# Nanobody substitutions against a helix-hairpin-helix domain-containing protein

The target is a helix-hairpin-helix domain-containing protein from Ferrimonas lipolytica.

Target sequence: MSADKGTTTAAVKAPVSATSKAQSSKNRVNINSASATQLANGLTGIGAKKAQAIVEFRSTHGKFKNINELSKVKGIGAELIAKNIERIAL

Starting nanobody (numbered sequentially along the chain): QVQLQESGGGLVQAGGSLRLSCAASGSLRSINYVGWYRQAPGKQRELVAHSLGDIGTKYADSVKGRFTISRDNAKNTVYLQMNSLKPEDTAVYYCNAVVYGRDGRAQRYWGQGTQVTVSS

Predicted starting complex, target first:
Amino acid sequence: MSADKGTTTAAVKAPVSATSKAQSSKNRVNINSASATQLANGLTGIGAKKAQAIVEFRSTHGKFKNINELSKVKGIGAELIAKNIERIAL
Amino acid sequence: QVQLQESGGGLVQAGGSLRLSCAASGSLRSINYVGWYRQAPGKQRELVAHSLGDIGTKYADSVKGRFTISRDNAKNTVYLQMNSLKPEDTAVYYCNAVVYGRDGRAQRYWGQGTQVTVSS
């Protein structure tokens, strides 16, 4: 089930989130406020080009109201969203 | 909060069909991800099928063409139609949902599981 057995206390010596096996609550990226660099670093399968497309989309169309709107960004489909769903905050 | 309860499992002969149901407390409209996972004895839990609503579905290669995930929002129920069942499909089947709260954070919920046994 939720098997977050990593060394959580030792993992917090920097202000980074805990490194659990399951996409822990501390490894989230807010798609409405994160920079392109933060998006690319925090989301699997989303590199610089896709991260910039996210930023451009929200600049043009306004903040994402729900996770489904992320699929409107070029190159981002259901599989990428599902892979990252616990890491994506709004 | 979302609570999930599976039903519809049982014993069936190879080649047969079952439909699993997962009743959800709460509105399925607010649920952004629904999925079915299974765990056979001595094996790790694996994805069977999932749906992100209108934007797509995915099936494990071993069940493509035989299984169909669906939902009925009026009944707050997610289904897994399982056709052409094989002994290798024997497992406990779990439904799963991810919901975004008012804080914008995702929360994953699991059901308790229902046993499916396919006899040869």

All structures and binding changes described here are computational predictions, not measurements.

## K58R+R108M

In the binder, CDR2 Lys58 grazes target Glu79, and CDR3 Arg108 forms a salt bridge with target Glu86. The calculation strongly disfavors this candidate relative to the starting design. No reliable complex emerges. Arginine preserves the charge at 58, so the likelier cause is that neutral methionine cannot pair with Glu86.

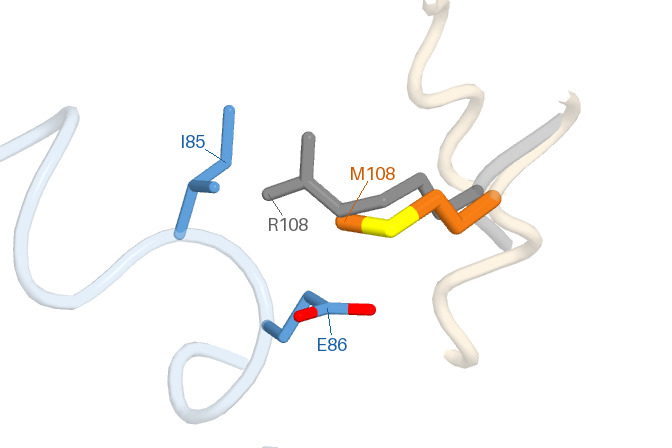
R108M on the earlier pose near target Ile85 and Glu86, with the old side chain gray, the new one orange and the target blue. Throughout, dashed lines are the polar contacts of just the one model drawn; the text follows the consensus of the predictions, so the two can differ.

## L52Y+G56Y

Both positions lie in CDR2, where Leu52 rests against target Ala78, Ile81 and Ala82, and Gly56 brushes Ala78. The candidate scores far below the starting design. Its placement is uncertain, perhaps because the aromatic rings crowd a helical face whose small alanines allow close approach.

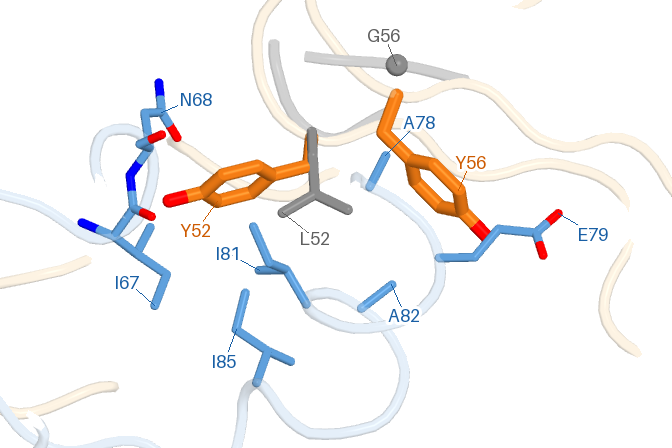
L52Y+G56Y on the earlier pose, near target Ala78, Ile81 and Ala82.

## I55S+R108L

CDR2 Ile55 lies against target Asn68 and Ser71, while Arg108 pairs with target Glu86. Together the substitutions are expected to reduce affinity sharply. No binding mode is well supported. Serine offers less packing surface and leucine has no charge, so either could be responsible.

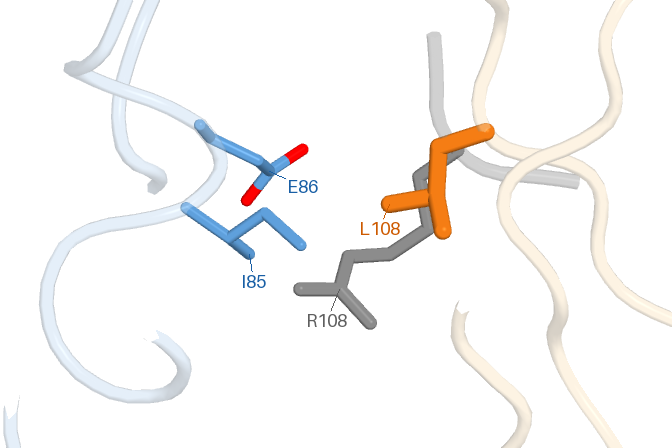
R108L on the earlier pose, near target Ile85 and Glu86.

## Y33F+L52Y

CDR1 Tyr33 contacts target Ile85, and Leu52 covers target Ala78, Ile81 and Ala82. The modelled interaction gets much weaker, leaving no dependable structure. Phenylalanine removes only a hydroxyl, which makes the recurring bulky Tyr52 the more plausible cause.

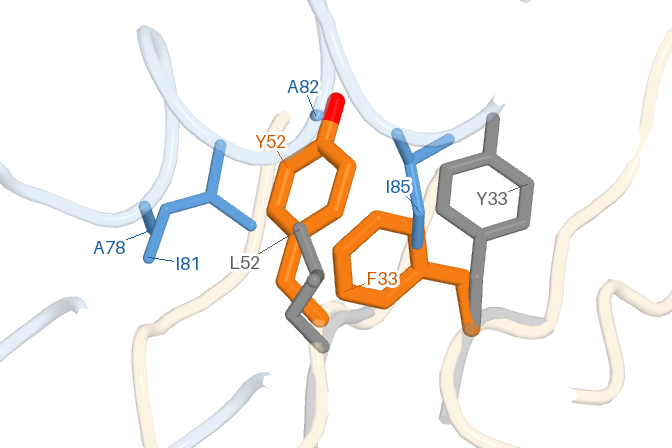
Y33F+L52Y on the earlier pose, near target Ala78, Ile81, Ala82 and Ile85.

## H50Q+Q107E

CDR2 His50 only skims target Ala82, and CDR3 Gln107 has no persistent contact with the target. This candidate scores above the starting design and becomes the best design so far. Gln50 still skims Ala82 and Glu107 remains unengaged, so the contacts neither explain the gain nor assign it to one substitution. Both are carried forward.

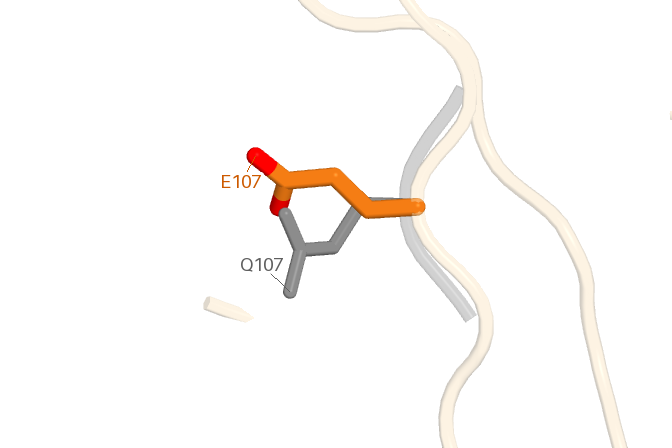
Q107E, with no target residue close enough to be drawn.

## L52Y+G104S

Leu52 sits on the target helix at Ala78, Ile81 and Ala82, and CDR3 Gly104 makes a backbone-to-backbone hydrogen bond with the target's terminal Leu90. The pair is heavily disfavored against the best design so far. The complex is again unresolved. Every candidate containing Tyr52 shares this result, suggesting that the ring fits poorly, although it is never tested alone.

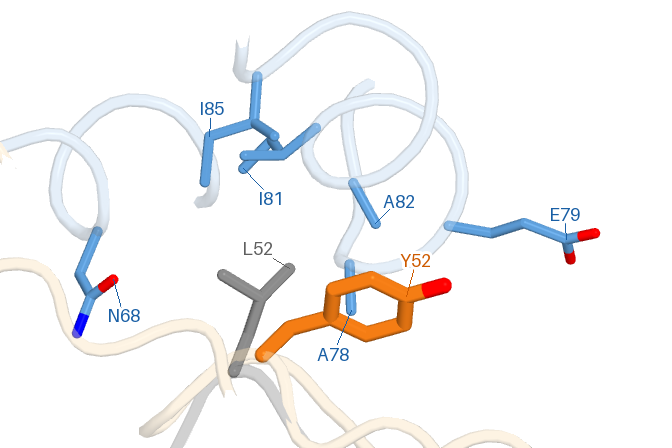
L52Y on the earlier pose, near target Ala78, Ile81 and Ala82.

## R105Y+A106L

In CDR3, Arg105 lies against target Arg28 despite their like charges, and Ala106 lightly touches target Arg28, Ile85 and Glu86. A large drop in affinity is predicted, and the binder cannot be placed with confidence. Any relief of charge repulsion may be outweighed by a poor fit of tyrosine or leucine.

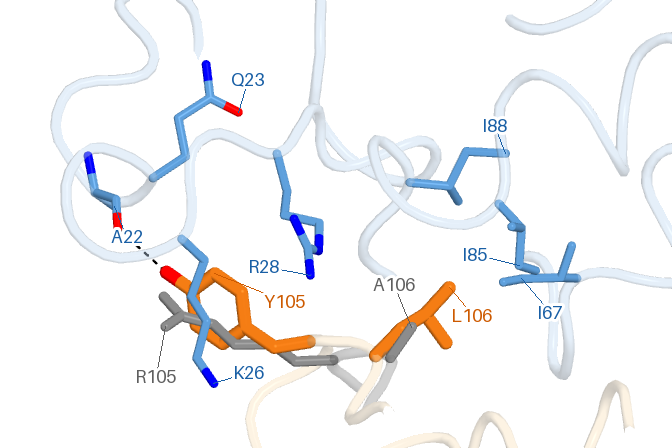
R105Y+A106L, near target Arg28, Ile85 and Ile88.

## Y33R+A106L

Binder Tyr33 now contacts target Ala82 and Ile85, while Ala106 sits at the edge of target Arg28, Ile85 and Glu86. The candidate scores well below the best design so far. It docks differently, with Arg33 disengaged and Leu106 against target Ala78. Losing the ring over a nonpolar patch, adding bulk at 106, or both may upset the original arrangement.

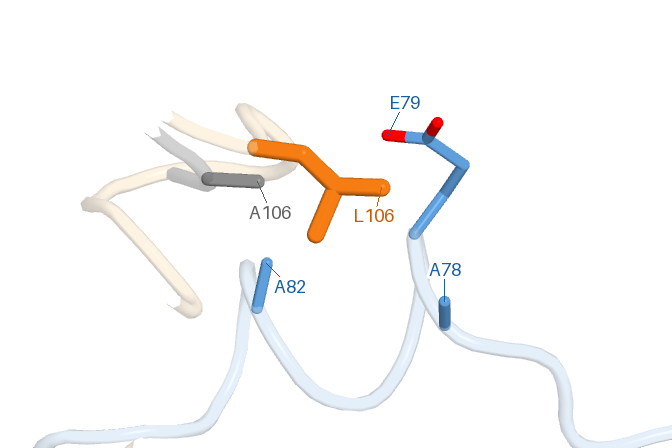
Y33R+A106L at position 106, with the old binder laid onto the new pose near target Ala78, Glu79 and Ala82.

## Q50M+A106Y

Binder Gln50 has marginal contact with target Ala82, as Ala106 does with target Arg28, Ile85 and Glu86. The calculation disfavors the combination by a wide margin and finds no convincing complex. As with leucine, position 106 may lack room for the larger side chain, though Met50 could contribute.

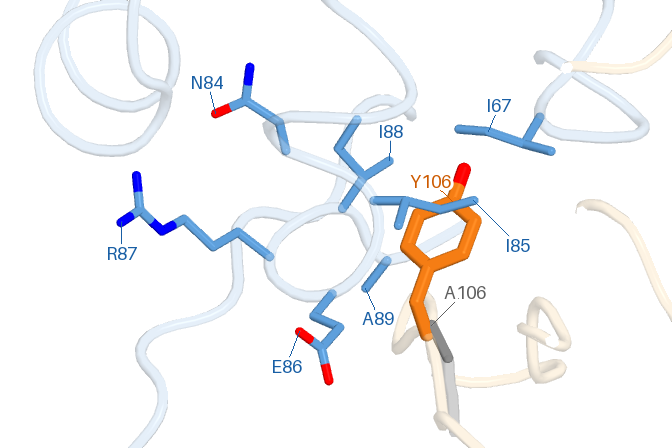
A106Y on the earlier pose, near target Ile85, Glu86, Arg87, Ile88 and Ala89.

## G104A+A106P

Binder Gly104 is hydrogen-bonded to the backbone of target Leu90, and Ala106 reaches target Arg28, Ile85 and Glu86 only lightly. The modelled interaction gets stronger, and both substitutions enter the best design so far.

Ala104 keeps the hydrogen bond and adds packing against Leu90. Pro106 makes a backbone hydrogen bond to target Arg28 and nestles against Arg28, Glu86, Arg87, Ile88 and Ala89. As the binder resettles, its Asn32, Ile55 and Val98 gain contact with target Ile85, Ile81 and Glu86, respectively. Its Leu52, Lys58 and Tyr100 lose contact with Ile81, Glu79 and Ile67, respectively. Both substitutions restrict backbone motion, which may hold CDR3 in a shape that suits the target's C-terminal segment.

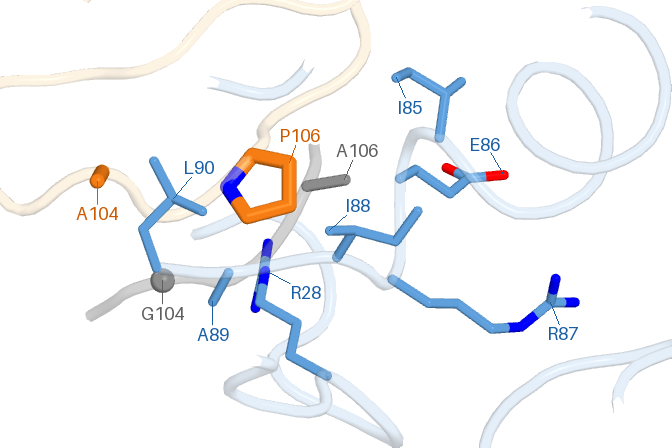
G104A+A106P, with the old binder laid onto the new pose near target Arg28 and Ile85 through Leu90.

## P106G

Binder Pro106 lies between target Arg28 and the stretch from Glu86 to Ala89. Glycine here is expected to reduce affinity greatly. The backbone hydrogen bond to Arg28 survives, but the local packing disappears. The binder moves, regaining its Tyr100 contact with target Ile67 but losing those recently gained by Asn32, Ile55 and Val98. This single substitution shows that proline matters, probably through both its ring and its rigidity.

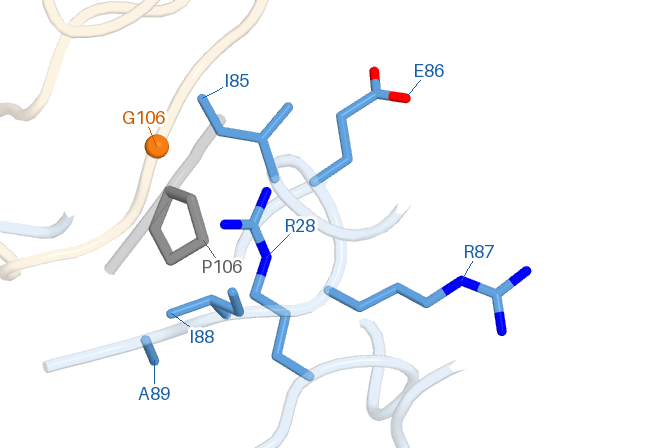
P106G, near target Arg28 and Ile85 through Ala89.

## Y100L+A104N

CDR3 Tyr100 hydrogen-bonds to the backbone of target Ile88 and leans on target Leu90, which Ala104 also engages. The candidate falls far below the best design so far in the calculation. Asn104 retains the packing and backbone bond with Leu90, whereas Leu100 loses the bond to Ile88 and hardly reaches Leu90. In the adjusted pose, binder Leu52 regains target Ile81, while Ile55 and Val98 lose Ile81 and Glu86. Removal of the tyrosine's ring and hydroxyl is the likelier cause.

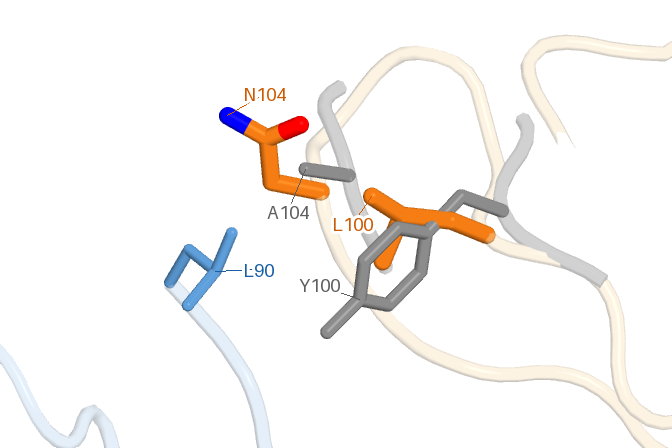
Y100L+A104N, with the old binder laid onto the new pose near target Leu90.

## L28I

Binder Leu28, in CDR1, makes no lasting contact with the target. Isoleucine is favored by the calculation and is retained in the best design so far. The binding position changes somewhat, but Ile28 also stays clear of the target. Direct contacts do not account for the gain; an effect of β-branching on loop shape is one possibility.

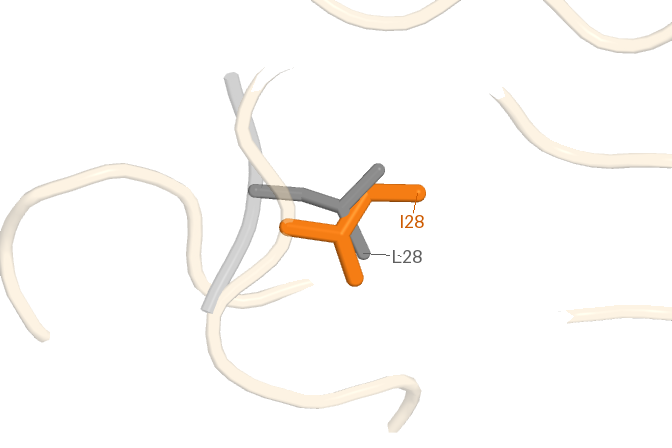
L28I, with no target residue close enough to be drawn.

## P106V

Binder Pro106 packs between target Arg28 and Glu86 through Ala89, and its backbone hydrogen-bonds to Arg28. With valine, the modelled interaction becomes far weaker and no trustworthy pose remains. Valine is nonpolar and similar in size, so this result and the glycine result suggest that the site depends on proline's particular shape and backbone constraint.

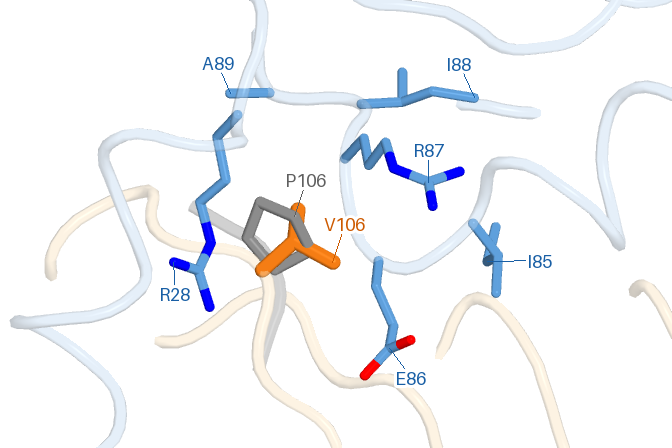
P106V on the earlier pose, near target Arg28 and Ile85 through Ala89.

## R108N

Binder Arg108 lies along target Glu86 and forms a salt bridge with it. The substitution is strongly disfavored. Asn108 still touches Glu86 and hydrogen-bonds to it, but the binder is displaced: Asn32 and Leu52 lose target Ile85, and Ile55 loses target Ile67. A short, neutral side chain apparently cannot replace arginine's charge and reach, consistent with the Met108 and Leu108 candidates.

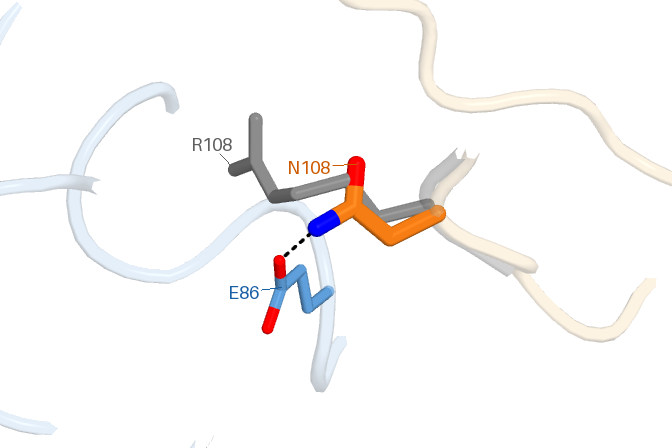
R108N, with the old binder laid onto the new pose near target Glu86.

## G56S+A104V

Binder Gly56 grazes target Ala78, and Ala104 holds target Leu90 through packing and a backbone hydrogen bond. The candidate scores about level with the best design so far and is not carried forward. Ser56 and Val104 reproduce the old contacts. Binder Asp54 gains packing and hydrogen bonds with target Asn68, but Ile55 loses target Ile67 and Ile81, and Lys58 loses a salt bridge it had formed with target Glu79. These changes may offset one another.

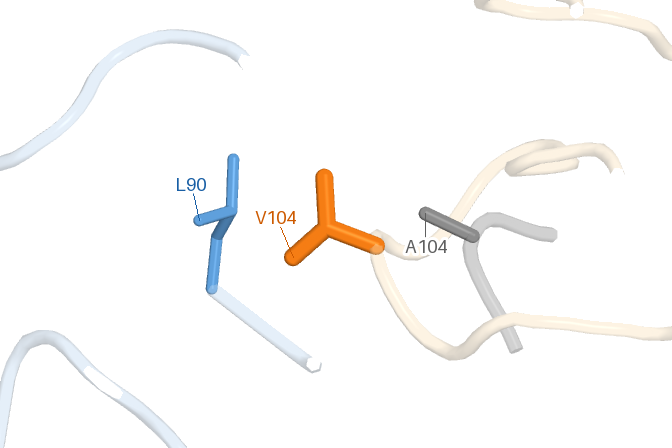
A104V, near target Leu90.

## L52G+R105K

Binder Leu52 now covers target Ala78, Ala82 and Ile85, and Arg105 remains against target Arg28. Predicted affinity falls steeply, and the binding mode is undetermined. Lysine keeps the charge at 105, whereas glycine strips away a nonpolar side chain, making position 52 the more probable source.

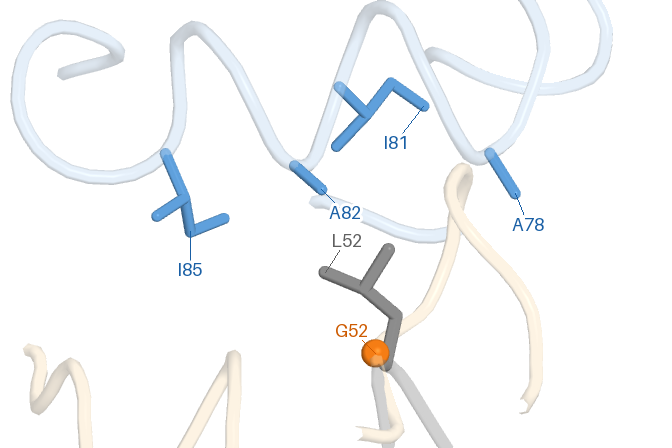
L52G on the earlier pose, near target Ala78, Ile81, Ala82 and Ile85.

## L52S+A104Q

Binder Leu52 contacts target Ala78, Ala82 and Ile85, while Ala104 adjoins target Leu90. This candidate scores far below the best design so far, with no credible complex. Small, polar serine probably covers the nonpolar patch poorly, although Gln104 may share the responsibility.

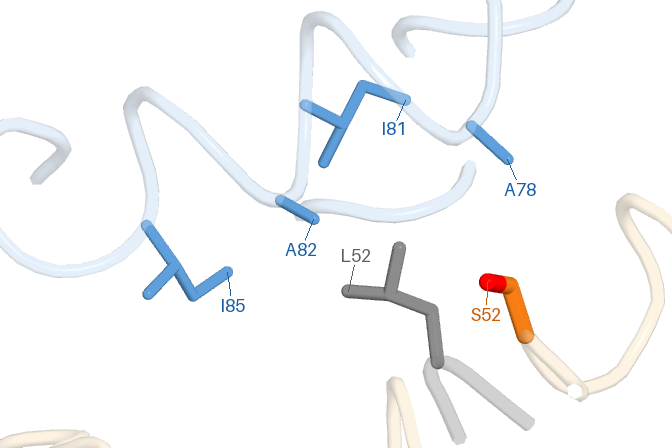
L52S, near target Ala78, Ile81, Ala82 and Ile85.

## L28I+H50Q+G104A+A106P+Q107E

The best design overall carries these substitutions. It scores far above the starting design, and its interface is predicted with confidence.

Final sequence: QVQLQESGGGLVQAGGSLRLSCAASGSIRSINYVGWYRQAPGKQRELVAQSLGDIGTKYADSVKGRFTISRDNAKNTVYLQMNSLKPEDTAVYYCNAVVYGRDARPERYWGQGTQVTVSS

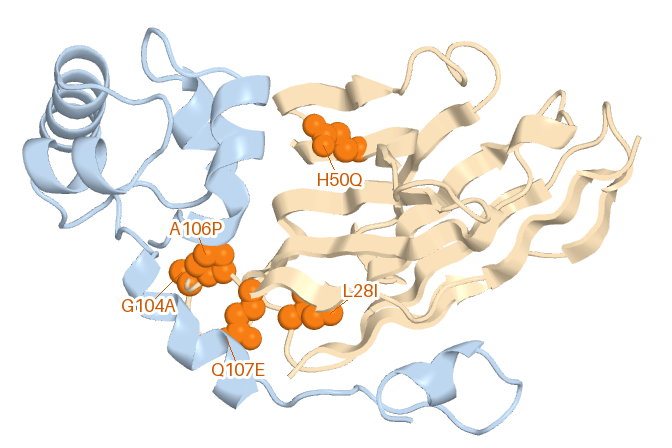
The final complex, with the target pale blue, the binder pale orange and the side chains that differ from the start as orange spheres.

The predictions favor a CDR3 fitted closely to the target's C-terminal end. The clearest preferences, each supported by single substitutions, are for proline at binder position 106, between target Arg28 and Glu86 through Ala89, and arginine at 108, paired with target Glu86. Tyrosine at 100 supplies a hydrogen bond to the target's Ile88 backbone and packs against Ile67 and Leu90. Position 104 bonds to Leu90 through its backbone and accepts alanine, or valine alongside Ser56.

On the target's helical surface around Ile67, Ala78, Ile81, Ala82 and Ile85, the predictions favor retaining medium-sized aliphatic side chains at binder positions 52 and 55 and tyrosine at 33. Binder Asn32 and Val98 add packing against Ile85, and Lys58 pairs with target Glu79. Ile28 and the Gln50 and Glu107 pair are favored for reasons the contacts do not reveal.

The calculation argues against neutral residues at 108 and against glycine or valine at 106. Less certainly, because they appear only in pairs, it also disfavors leucine or tyrosine at 106, leucine at 100, and aromatic or very small residues at 52. Although binder Arg105 sits near a like charge on target Arg28, neither candidate that replaces it is favored.